# Shaping an antibody Fv against a bacterial DUF1488 protein

An aspartate sits between a serine and a leucine in a loop near the start of the target sequence, placing a negative charge among otherwise uncharged neighbours. The target is a bacterial DUF1488 family protein, and the site spans this loop, nearby strand residues and a helix.

Target sequence: MNQGIIFSDLCQWQAESNRLKFMAQQQGVNIPCYVGLQRMQQLSGKVFLEEQEILSLFEQWRFDFEDEAEALIEQECFNDSGEIELPESV

Starting antibody Fv: VH: QVQLVQSGAEVKKPGSSVKVSCKASGGIFSLFVLHWVRQAPGQGLEWMGEIEVKFDATDYNQRFKGRVTITADESTSTAYMELSSLRSEDTAVYYCARTELDQDSIPFDIWGQGTLVTVSS VL: DIVMTQTPLSLSVTPGQPASISCRSSQSLLNLRGANKLHWYLQKPGQSPQLLIYEASNRFSGVPDRFSGSGSGTDFTLKISRVEAEDVGVYYCMQKRRSPATFGQGTKLEIK

Computed backbone of the complex, before any changes:
Amino acid sequence: MNQGIIFSDLCQWQAESNRLKFMAQQQGVNIPCYVGLQRMQQLSGKVFLEEQEILSLFEQWRFDFEDEAEALIEQECFNDSGEIELPESV
Amino acid sequence: QVQLVQSGAEVKKPGSSVKVSCKASGGIFSLFVLHWVRQAPGQGLEWMGEIEVKFDATDYNQRFKGRVTITADESTSTAYMELSSLRSEDTAVYYCARTELDQDSIPFDIWGQGTLVTVSS
Amino acid sequence: DIVMTQTPLSLSVTPGQPASISCRSSQSLLNLRGANKLHWYLQKPGQSPQLLIYEASNRFSGVPDRFSGSGSGTDFTLKISRVEAEDVGVYYCMQKRRSPATFGQGTKLEIK
Repeated sequence: MNQGIIFSDLCQWQAESNRLKFMAQQQGVNIPCYVGLQRMQQLSGKVFLEEQEILSLFEQWRFDFEDEAEALIEQECFNDSGEIELPESV
Repeated sequence: QVQLVQSGAEVKKPGSSVKVSCKASGGIFSLFVLHWVRQAPGQGLEWMGEIEVKFDATDYNQRFKGRVTITADESTSTAYMELSSLRSEDTAVYYCARTELDQDSIPFDIWGQGTLVTVSS
Repeated sequence: DIVMTQTPLSLSVTPGQPASISCRSSQSLLNLRGANKLHWYLQKPGQSPQLLIYEASNRFSGVPDRFSGSGSGTDFTLKISRVEAEDVGVYYCMQKRRSPATFGQGTKLEIK
């Protein structure tokens, strides 16, 4: 992990927006990070994913998602809400 | 050396609420994950939820259906668990327990002494 | 929720003899990094639980080497090579692979 950015162990699937929320913190400031369903479908090769499967995919790829989020934070690639959205496709 | 000291026993009426405290000494409180686990008389252990102090982020056992609220106060190094709409089956010993934020391989490595909550008319 | 099933629920053991407790989970507790998220706790009479074994097989600090854990996936065992009087209490397995964390029913160990 990069110095000054850490990640919560908790994550939350948000069915209403089809994305998984996980949290970074930089210098005491929480930064919501998101990975979308389309990204999960691409990684799994499945069209239909249940929440438990989404959580398992996040666990499998967690290190990669956290590294990507960290890079976006360092590049200041925040959306209009001040949050990080991982790309929908590689 | 980390210690968790909980508030004293309480007697409550059905329909009321209880708020149990868990004061930490030693260690770096912001790096704690505080869990709440209860044990009804003669029964096993039931996890209620947790708070990551650094993130002010909570996770709850849905069995309690929004009746539980877990908070933390960094200025006093104290975590709280509030259980609302109390029922007689909520009579139990309530424990707080700690996991270090970056040591999730070793969960609940420190426990408080427990707090007896009795719910009776 | 992951259901944790312990057997036996009660043991009566002569001091110096071995004891073995089984814990079975309704889902695999092996995560993708190869760690079994299964842990063992002892609750001595009148006390709070205390951690014995983490991630199936690792003894926690200060735990005597007569305690050992084994198993992987869905089937786990706690062994005490020679039971002592201080080992009396209720043993719980617990999983923290998936929320909510869940415990087995407990195994009460008594001395004959």

Residues are numbered sequentially along each chain, without an antibody numbering scheme. Those marked heavy or light belong to the binder. At the start, the heavy chain meets the loop around the aspartate, target D9, while the light chain meets the helix around target E59. All structures and outcomes here come from computation, and none has been measured.

## Trial 1: heavy E50->R / light R97->E

Heavy E50, in CDR-H2, only grazes target L10, while light R97, in CDR-L3, forms a salt bridge with target E59. Reversing both charges is predicted to be neutral, and the starting design remains the running best.

Heavy R50 gains a salt bridge with target D9, light E97 loses the one with target E59, and other contacts shift. A gain may be cancelling a loss, but neither edit is tried alone.

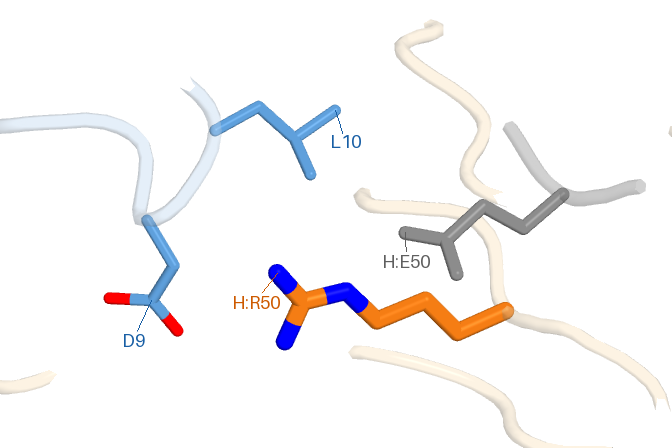
Heavy E50->R near target D9 and L10, with the old side chain gray, the new one orange and target residues blue. In every panel, a dashed line is a polar contact in that particular model; the text follows the consensus of the predictions, so the two can differ.

## Trial 2: heavy F55->I

Heavy F55, in CDR-H2, nestles against target I6, F7 and S8 in the loop and M23, A24 and Q25 in a strand, and its backbone hydrogen bonds to target N30. The isoleucine variant underperforms badly in silico and is dropped.

The model finds no reliable placement for it. Isoleucine is also hydrophobic, but its smaller, branched side chain probably cannot cover the surface that the flat ring does.

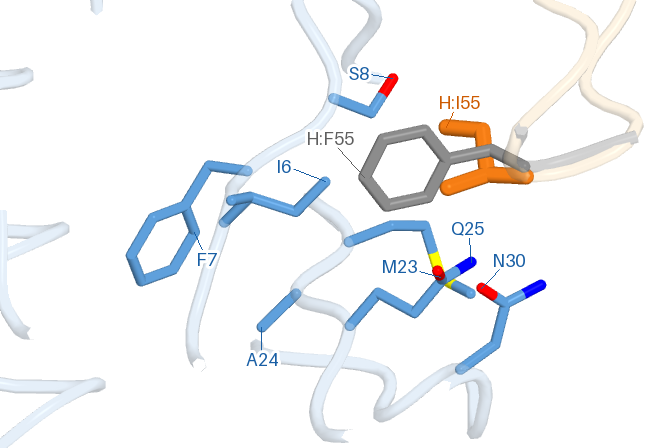
Heavy F55->I laid onto the earlier design's pose, among target I6, F7, M23 and Q25.

## Trial 3: heavy E52->Y

Heavy E52, in CDR-H2, rests against target S8 and L10 and hydrogen bonds to target S8 and the backbone of D9, despite lying near that aspartate's charge. With tyrosine, the Fv is far less likely to bind, by the model, so glutamate stays.

No dependable pose emerges. The bulky ring may disrupt hydrogen bonds that are worth more than any relief from charge repulsion.

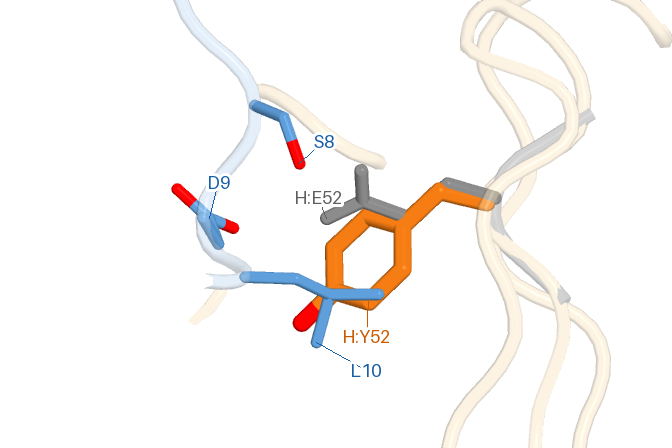
Heavy E52->Y laid onto the earlier design's pose, beside target S8, D9 and L10.

## Trial 4: heavy T99->K

Heavy T99, in CDR-H3, makes no consistent contact with the target. Lysine here is predicted to be beneficial, and the variant becomes the running best.

Heavy K99 forms a salt bridge with target D9. Its length and positive charge likely supply a partner for an aspartate that otherwise faces acidic binder residues.

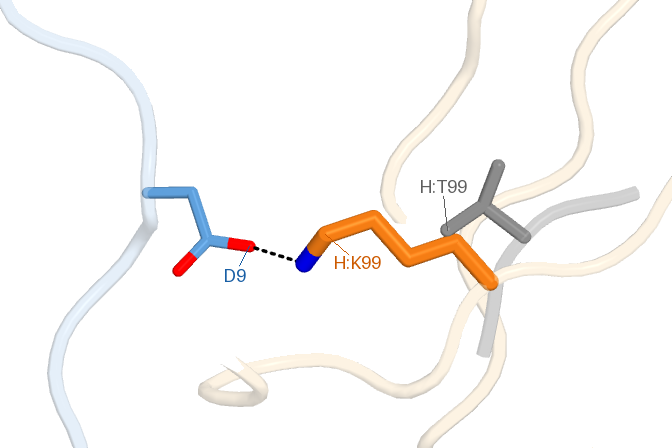
Heavy T99->K beside target D9.

## Trial 5: heavy E50->D

This edit shortens heavy E50, which brushes target L10, while keeping its charge. The result is a predicted loss, and the running best stands.

Heavy D50 has no lasting target contact, and heavy D59 no longer touches target L10. Heavy position 50 may therefore act indirectly, by influencing how its neighbours sit against the loop.

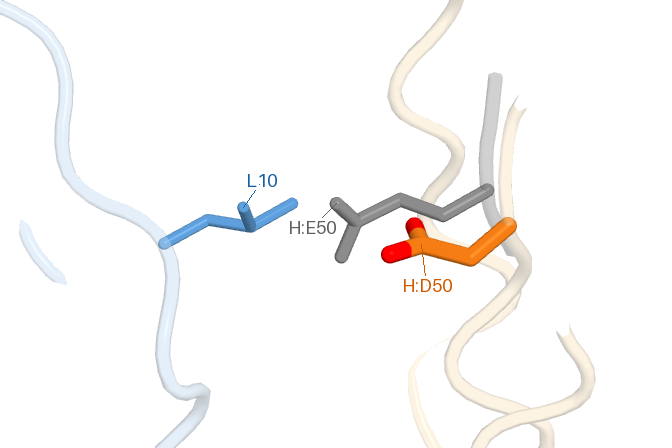
Heavy E50->D near target L10.

## Trial 6: heavy D102->K

Heavy D102, in CDR-H3, holds its negative charge close to target D9. The lysine variant underperforms the running best in silico and is set aside.

Heavy K102 only skims target D9 and forms no salt bridge. Heavy Q103 gains contact with target F63, but light R98 loses its salt bridge with target E59. An opposite charge seems to offer little without the geometry to pair.

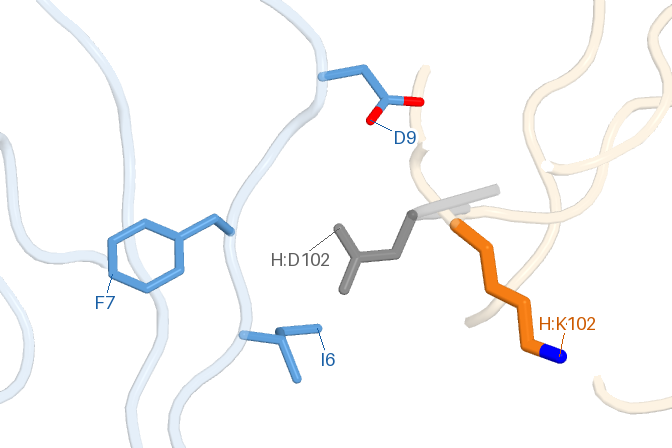
Heavy D102->K near target I6, F7 and D9.

## Trial 7: heavy D102->Q

The same heavy D102, still near the like charge of target D9, now becomes a neutral amide. This variant outperforms in silico and takes over as the running best.

Heavy Q102 lies against target I6, and its backbone hydrogen bonds to target D9. Lysine also removes the negative charge, so glutamine's advantage probably lies in how it fits the loop.

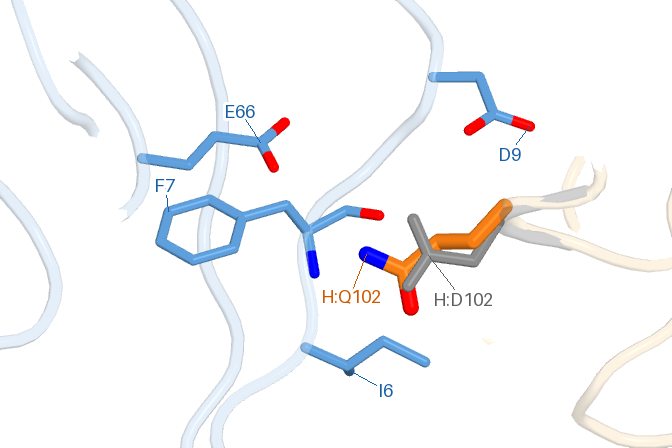
Heavy D102->Q with target I6, F7, D9 and E66.

## Trial 8: heavy D104->R

Heavy D104 is another CDR-H3 aspartate close to target D9. Arginine is predicted to be neutral here and is not carried forward.

Heavy R104 forms salt bridges with target D9 and E66, and heavy Q102 and light R33 add contacts. However, the new arginine also presses against positively charged target R62, which may offset those gains.

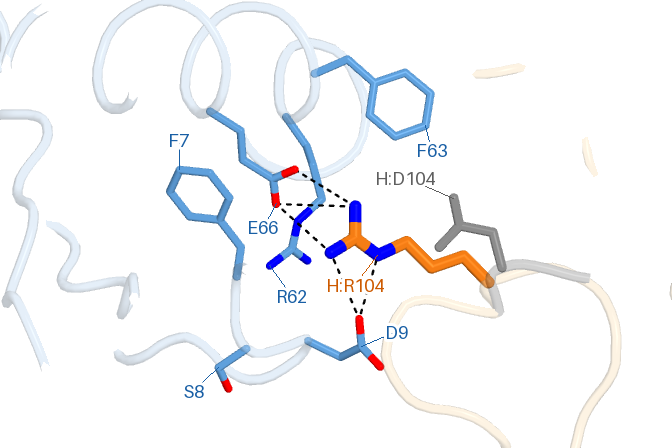
Heavy D104->R among target D9, R62, F63 and E66.

## Trial 9: heavy V33->N

Heavy V33, in CDR-H1, has no regular partner on the target. With asparagine, the design is about as likely to bind, by the model, and valine is retained.

Heavy N33 hydrogen bonds to target D9. Polar groups give up bonds to water when they pair, so this new bond may merely break even.

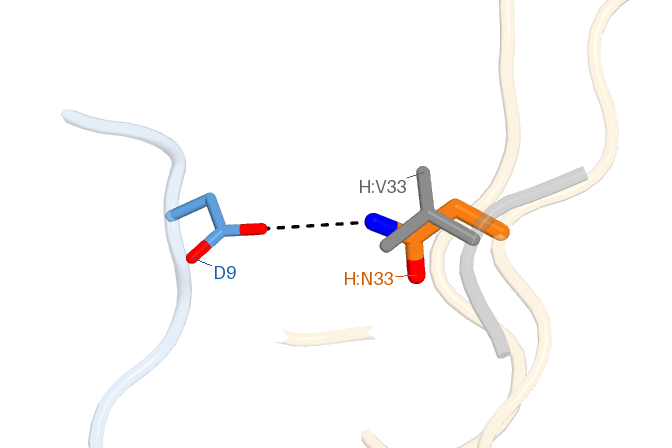
Heavy V33->N beside target D9.

## Trial 10: light L32->S

Light L32, in CDR-L1, leans on target S56 and Q60 in the helix. Serine brings a predicted gain and joins the running best.

Light S32 keeps the contact with target Q60 and hydrogen bonds to the backbone of target S56. It also bonds to target E59 through both side chain and backbone. A compact residue seems to suit this polar surface better than leucine, even though heavy Q102 loses contact with target I6.

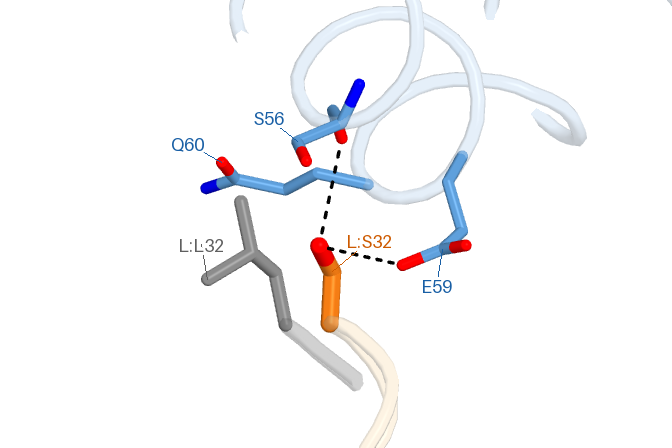
Light L32->S against target S56, E59 and Q60.

## Trial 11: heavy D104->R

With light S32 in place, heavy D104 still lies near target D9 and is again changed to arginine. The edit is predicted to be deleterious in this background, so aspartate stays.

Heavy R104 pairs with target D9 and E66 and touches target R62 and F63. Meanwhile, hydrogen bonds disappear between heavy F55 and target N30, and between heavy Q102 and target F7. Accommodating arginine may disturb the neighbouring contacts.

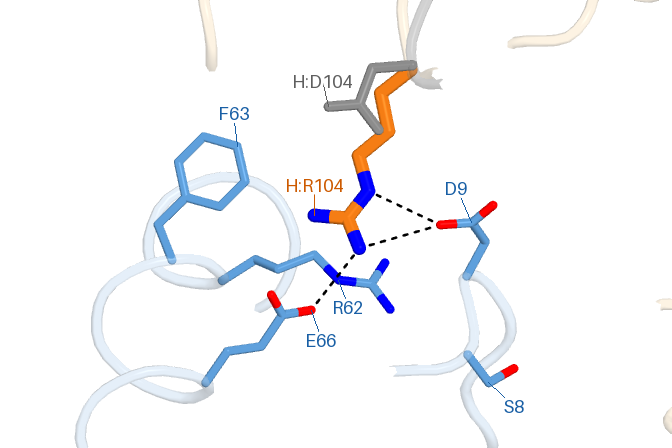
Heavy D104->R with target S8, D9, R62, F63 and E66.

## Trial 12: heavy F55->E

Glutamate replaces the ring of heavy F55, which spans target I6 to S8 and M23 to Q25. The predicted loss is large, and the edit is discarded.

The model cannot settle on a trustworthy complex. Burying a charge is probably costly here, but the similar result with isoleucine suggests that losing the ring is damaging in itself.

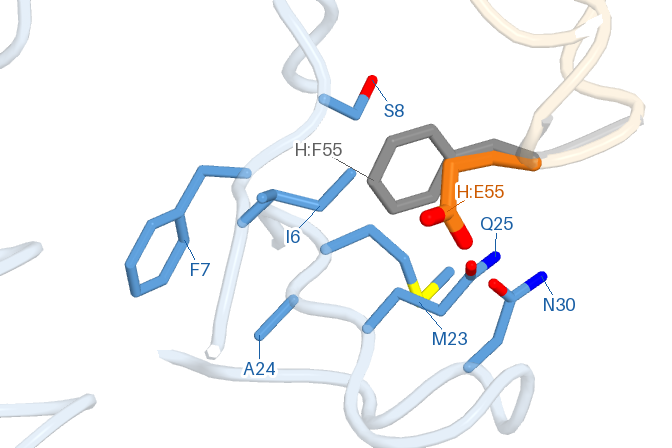
Heavy F55->E laid onto the earlier design's pose, among target I6, F7, M23 and Q25.

## Trial 13: light N31->I / light S32->P

Light N31 makes only glancing contact with target E59, while light S32 hydrogen bonds to target S56 and E59 and touches Q60. The double variant is more likely to bind, by the model, and both edits enter the running best.

Light I31 rests on target E59, and light P32 fits against target S56, E59 and Q60. Heavy Q102 regains target I6, and light R33 hydrogen bonds to the backbone of target Q60. Close packing and a stiffer loop may outweigh serine's hydrogen bonds, though this trial cannot divide the credit between the edits.

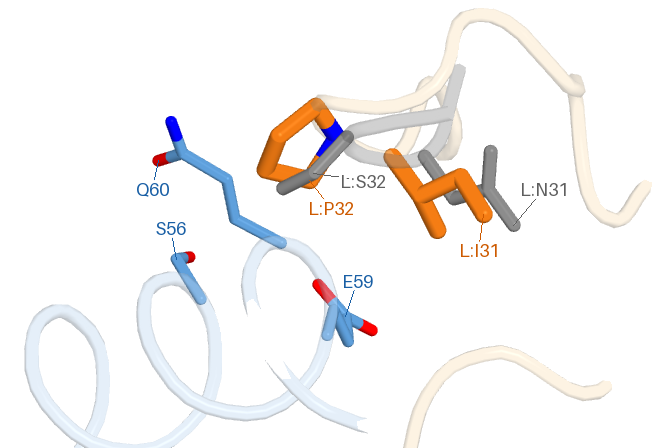
Light N31->I / light S32->P against target S56, E59 and Q60.

## Trial 14: light R97->F

Light R97 hydrogen bonds to target S56 and forms a salt bridge with target E59. Phenylalanine underperforms in silico, leaving the running best unchanged.

The ring contacts target E59 and Q60 but can make neither polar interaction. Light R33 gains salt bridges with target D64 and D67, while heavy F55 and Q102 lose backbone hydrogen bonds. The arginine may help hold the Fv in a position that suits both chains.

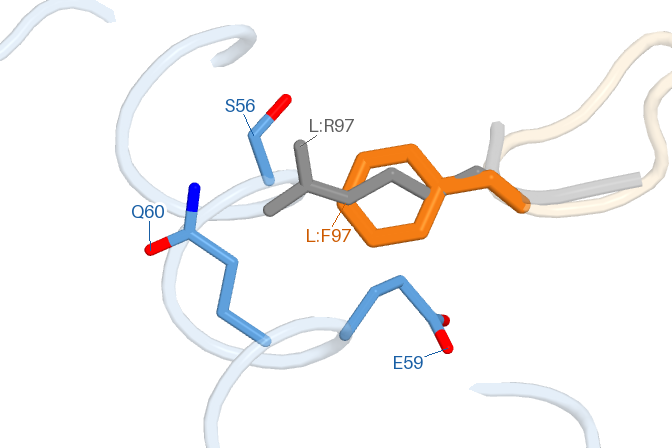
Light R97->F near target S56, E59 and Q60, with the old binder laid onto the new pose.

## Trial 15: light P32->S

Light P32, seated against target S56, E59 and Q60, returns to serine while light I31 remains. The reversal is predicted to be deleterious, and proline is kept.

Light S32 now touches only target Q60, without the hydrogen bonds it makes beside light N31. Heavy F55 and Q102 also lose hydrogen bonds. Proline thus appears to contribute in its own right, while serine's value seems to depend on its neighbour.

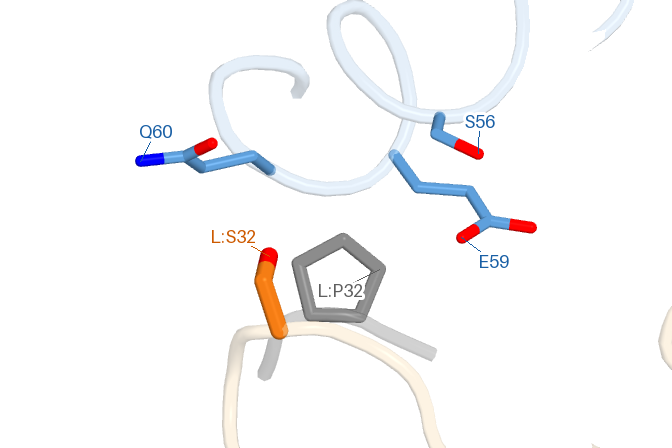
Light P32->S beside target S56, E59 and Q60.

## Trial 16: heavy D104->R

Heavy D104, still close to the charge of target D9, becomes arginine in the design carrying light I31 and P32. This gives a predicted loss and is not adopted.

The salt bridges with target D9 and E66 reappear, as does the close approach to target R62. Heavy F55 loses its hydrogen bond to target N30, and light R33 loses contact with target F63. Again, local pairing seems to come at a cost elsewhere.

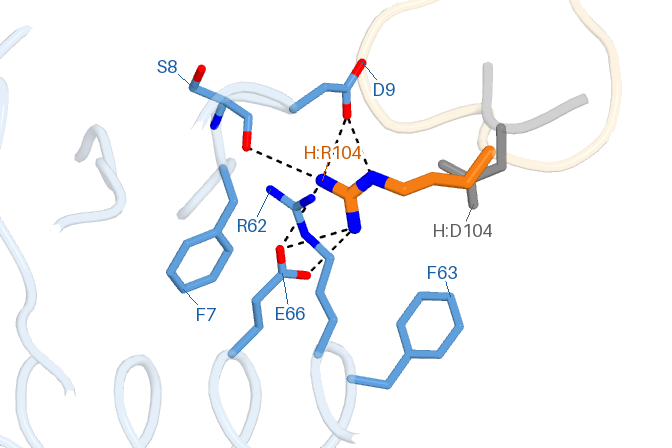
Heavy D104->R near target F7, D9, R62, F63 and E66.

## Trial 17: heavy D104->K

Lysine offers a different positive group in place of heavy D104, next to target D9. The variant is less likely to bind, by the model, and the running best holds.

Heavy K104 forms a salt bridge with target D9, but heavy Q102 loses its hydrogen bonds to target F7 and D9. With heavy K99 already paired to that aspartate, another long, positive side chain may add too little to repay any disturbance.

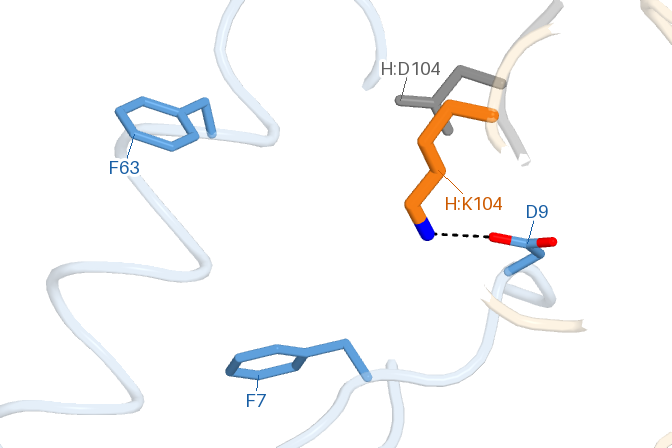
Heavy D104->K with target F7, D9 and F63.

## What this target wants from a binder

The best design overall comes from trial 13 and carries heavy T99->K / heavy D102->Q / light N31->I / light L32->P. It far outperforms the start in silico, and its interface is modelled with confidence.

Final design: VH: QVQLVQSGAEVKKPGSSVKVSCKASGGIFSLFVLHWVRQAPGQGLEWMGEIEVKFDATDYNQRFKGRVTITADESTSTAYMELSSLRSEDTAVYYCARKELQQDSIPFDIWGQGTLVTVSS VL: DIVMTQTPLSLSVTPGQPASISCRSSQSLLIPRGANKLHWYLQKPGQSPQLLIYEASNRFSGVPDRFSGSGSGTDFTLKISRVEAEDVGVYYCMQKRRSPATFGQGTKLEIK

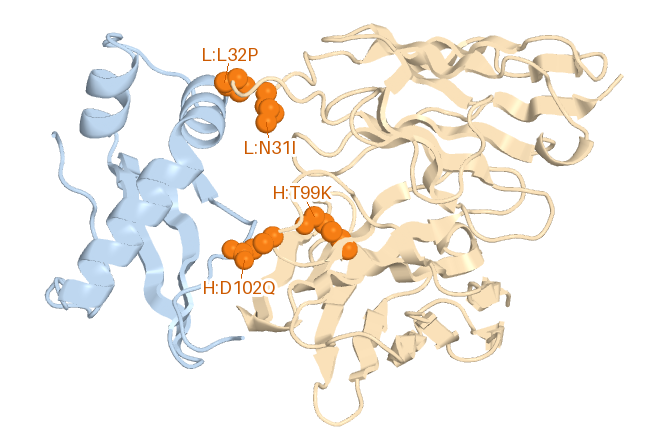
The whole final complex, with the target pale blue, the binder pale orange and side chains that differ from the start as orange spheres.

At the target's loop and strand, the predictions favor the aromatic ring of heavy F55 and the hydrogen-bonding carboxylate of heavy E52. Every replacement tried at these positions brings a large predicted loss. Around target D9, they favor lysine at heavy 99 for the salt bridge and neutral glutamine at heavy 102 to fit along the loop.

At the helix, the predictions favor compact proline at light 32, accompanied by isoleucine at light 31. Light R97 and R98 supply hydrogen bonds to target S56 and salt bridges with target E59, although light R98 is never varied.

The predictions argue against shortening heavy E50, placing phenylalanine at light 97, or adding positive charge at heavy 102 or 104. A new salt bridge or hydrogen bond does not ensure a predicted gain, so each is best judged together with the contacts it displaces.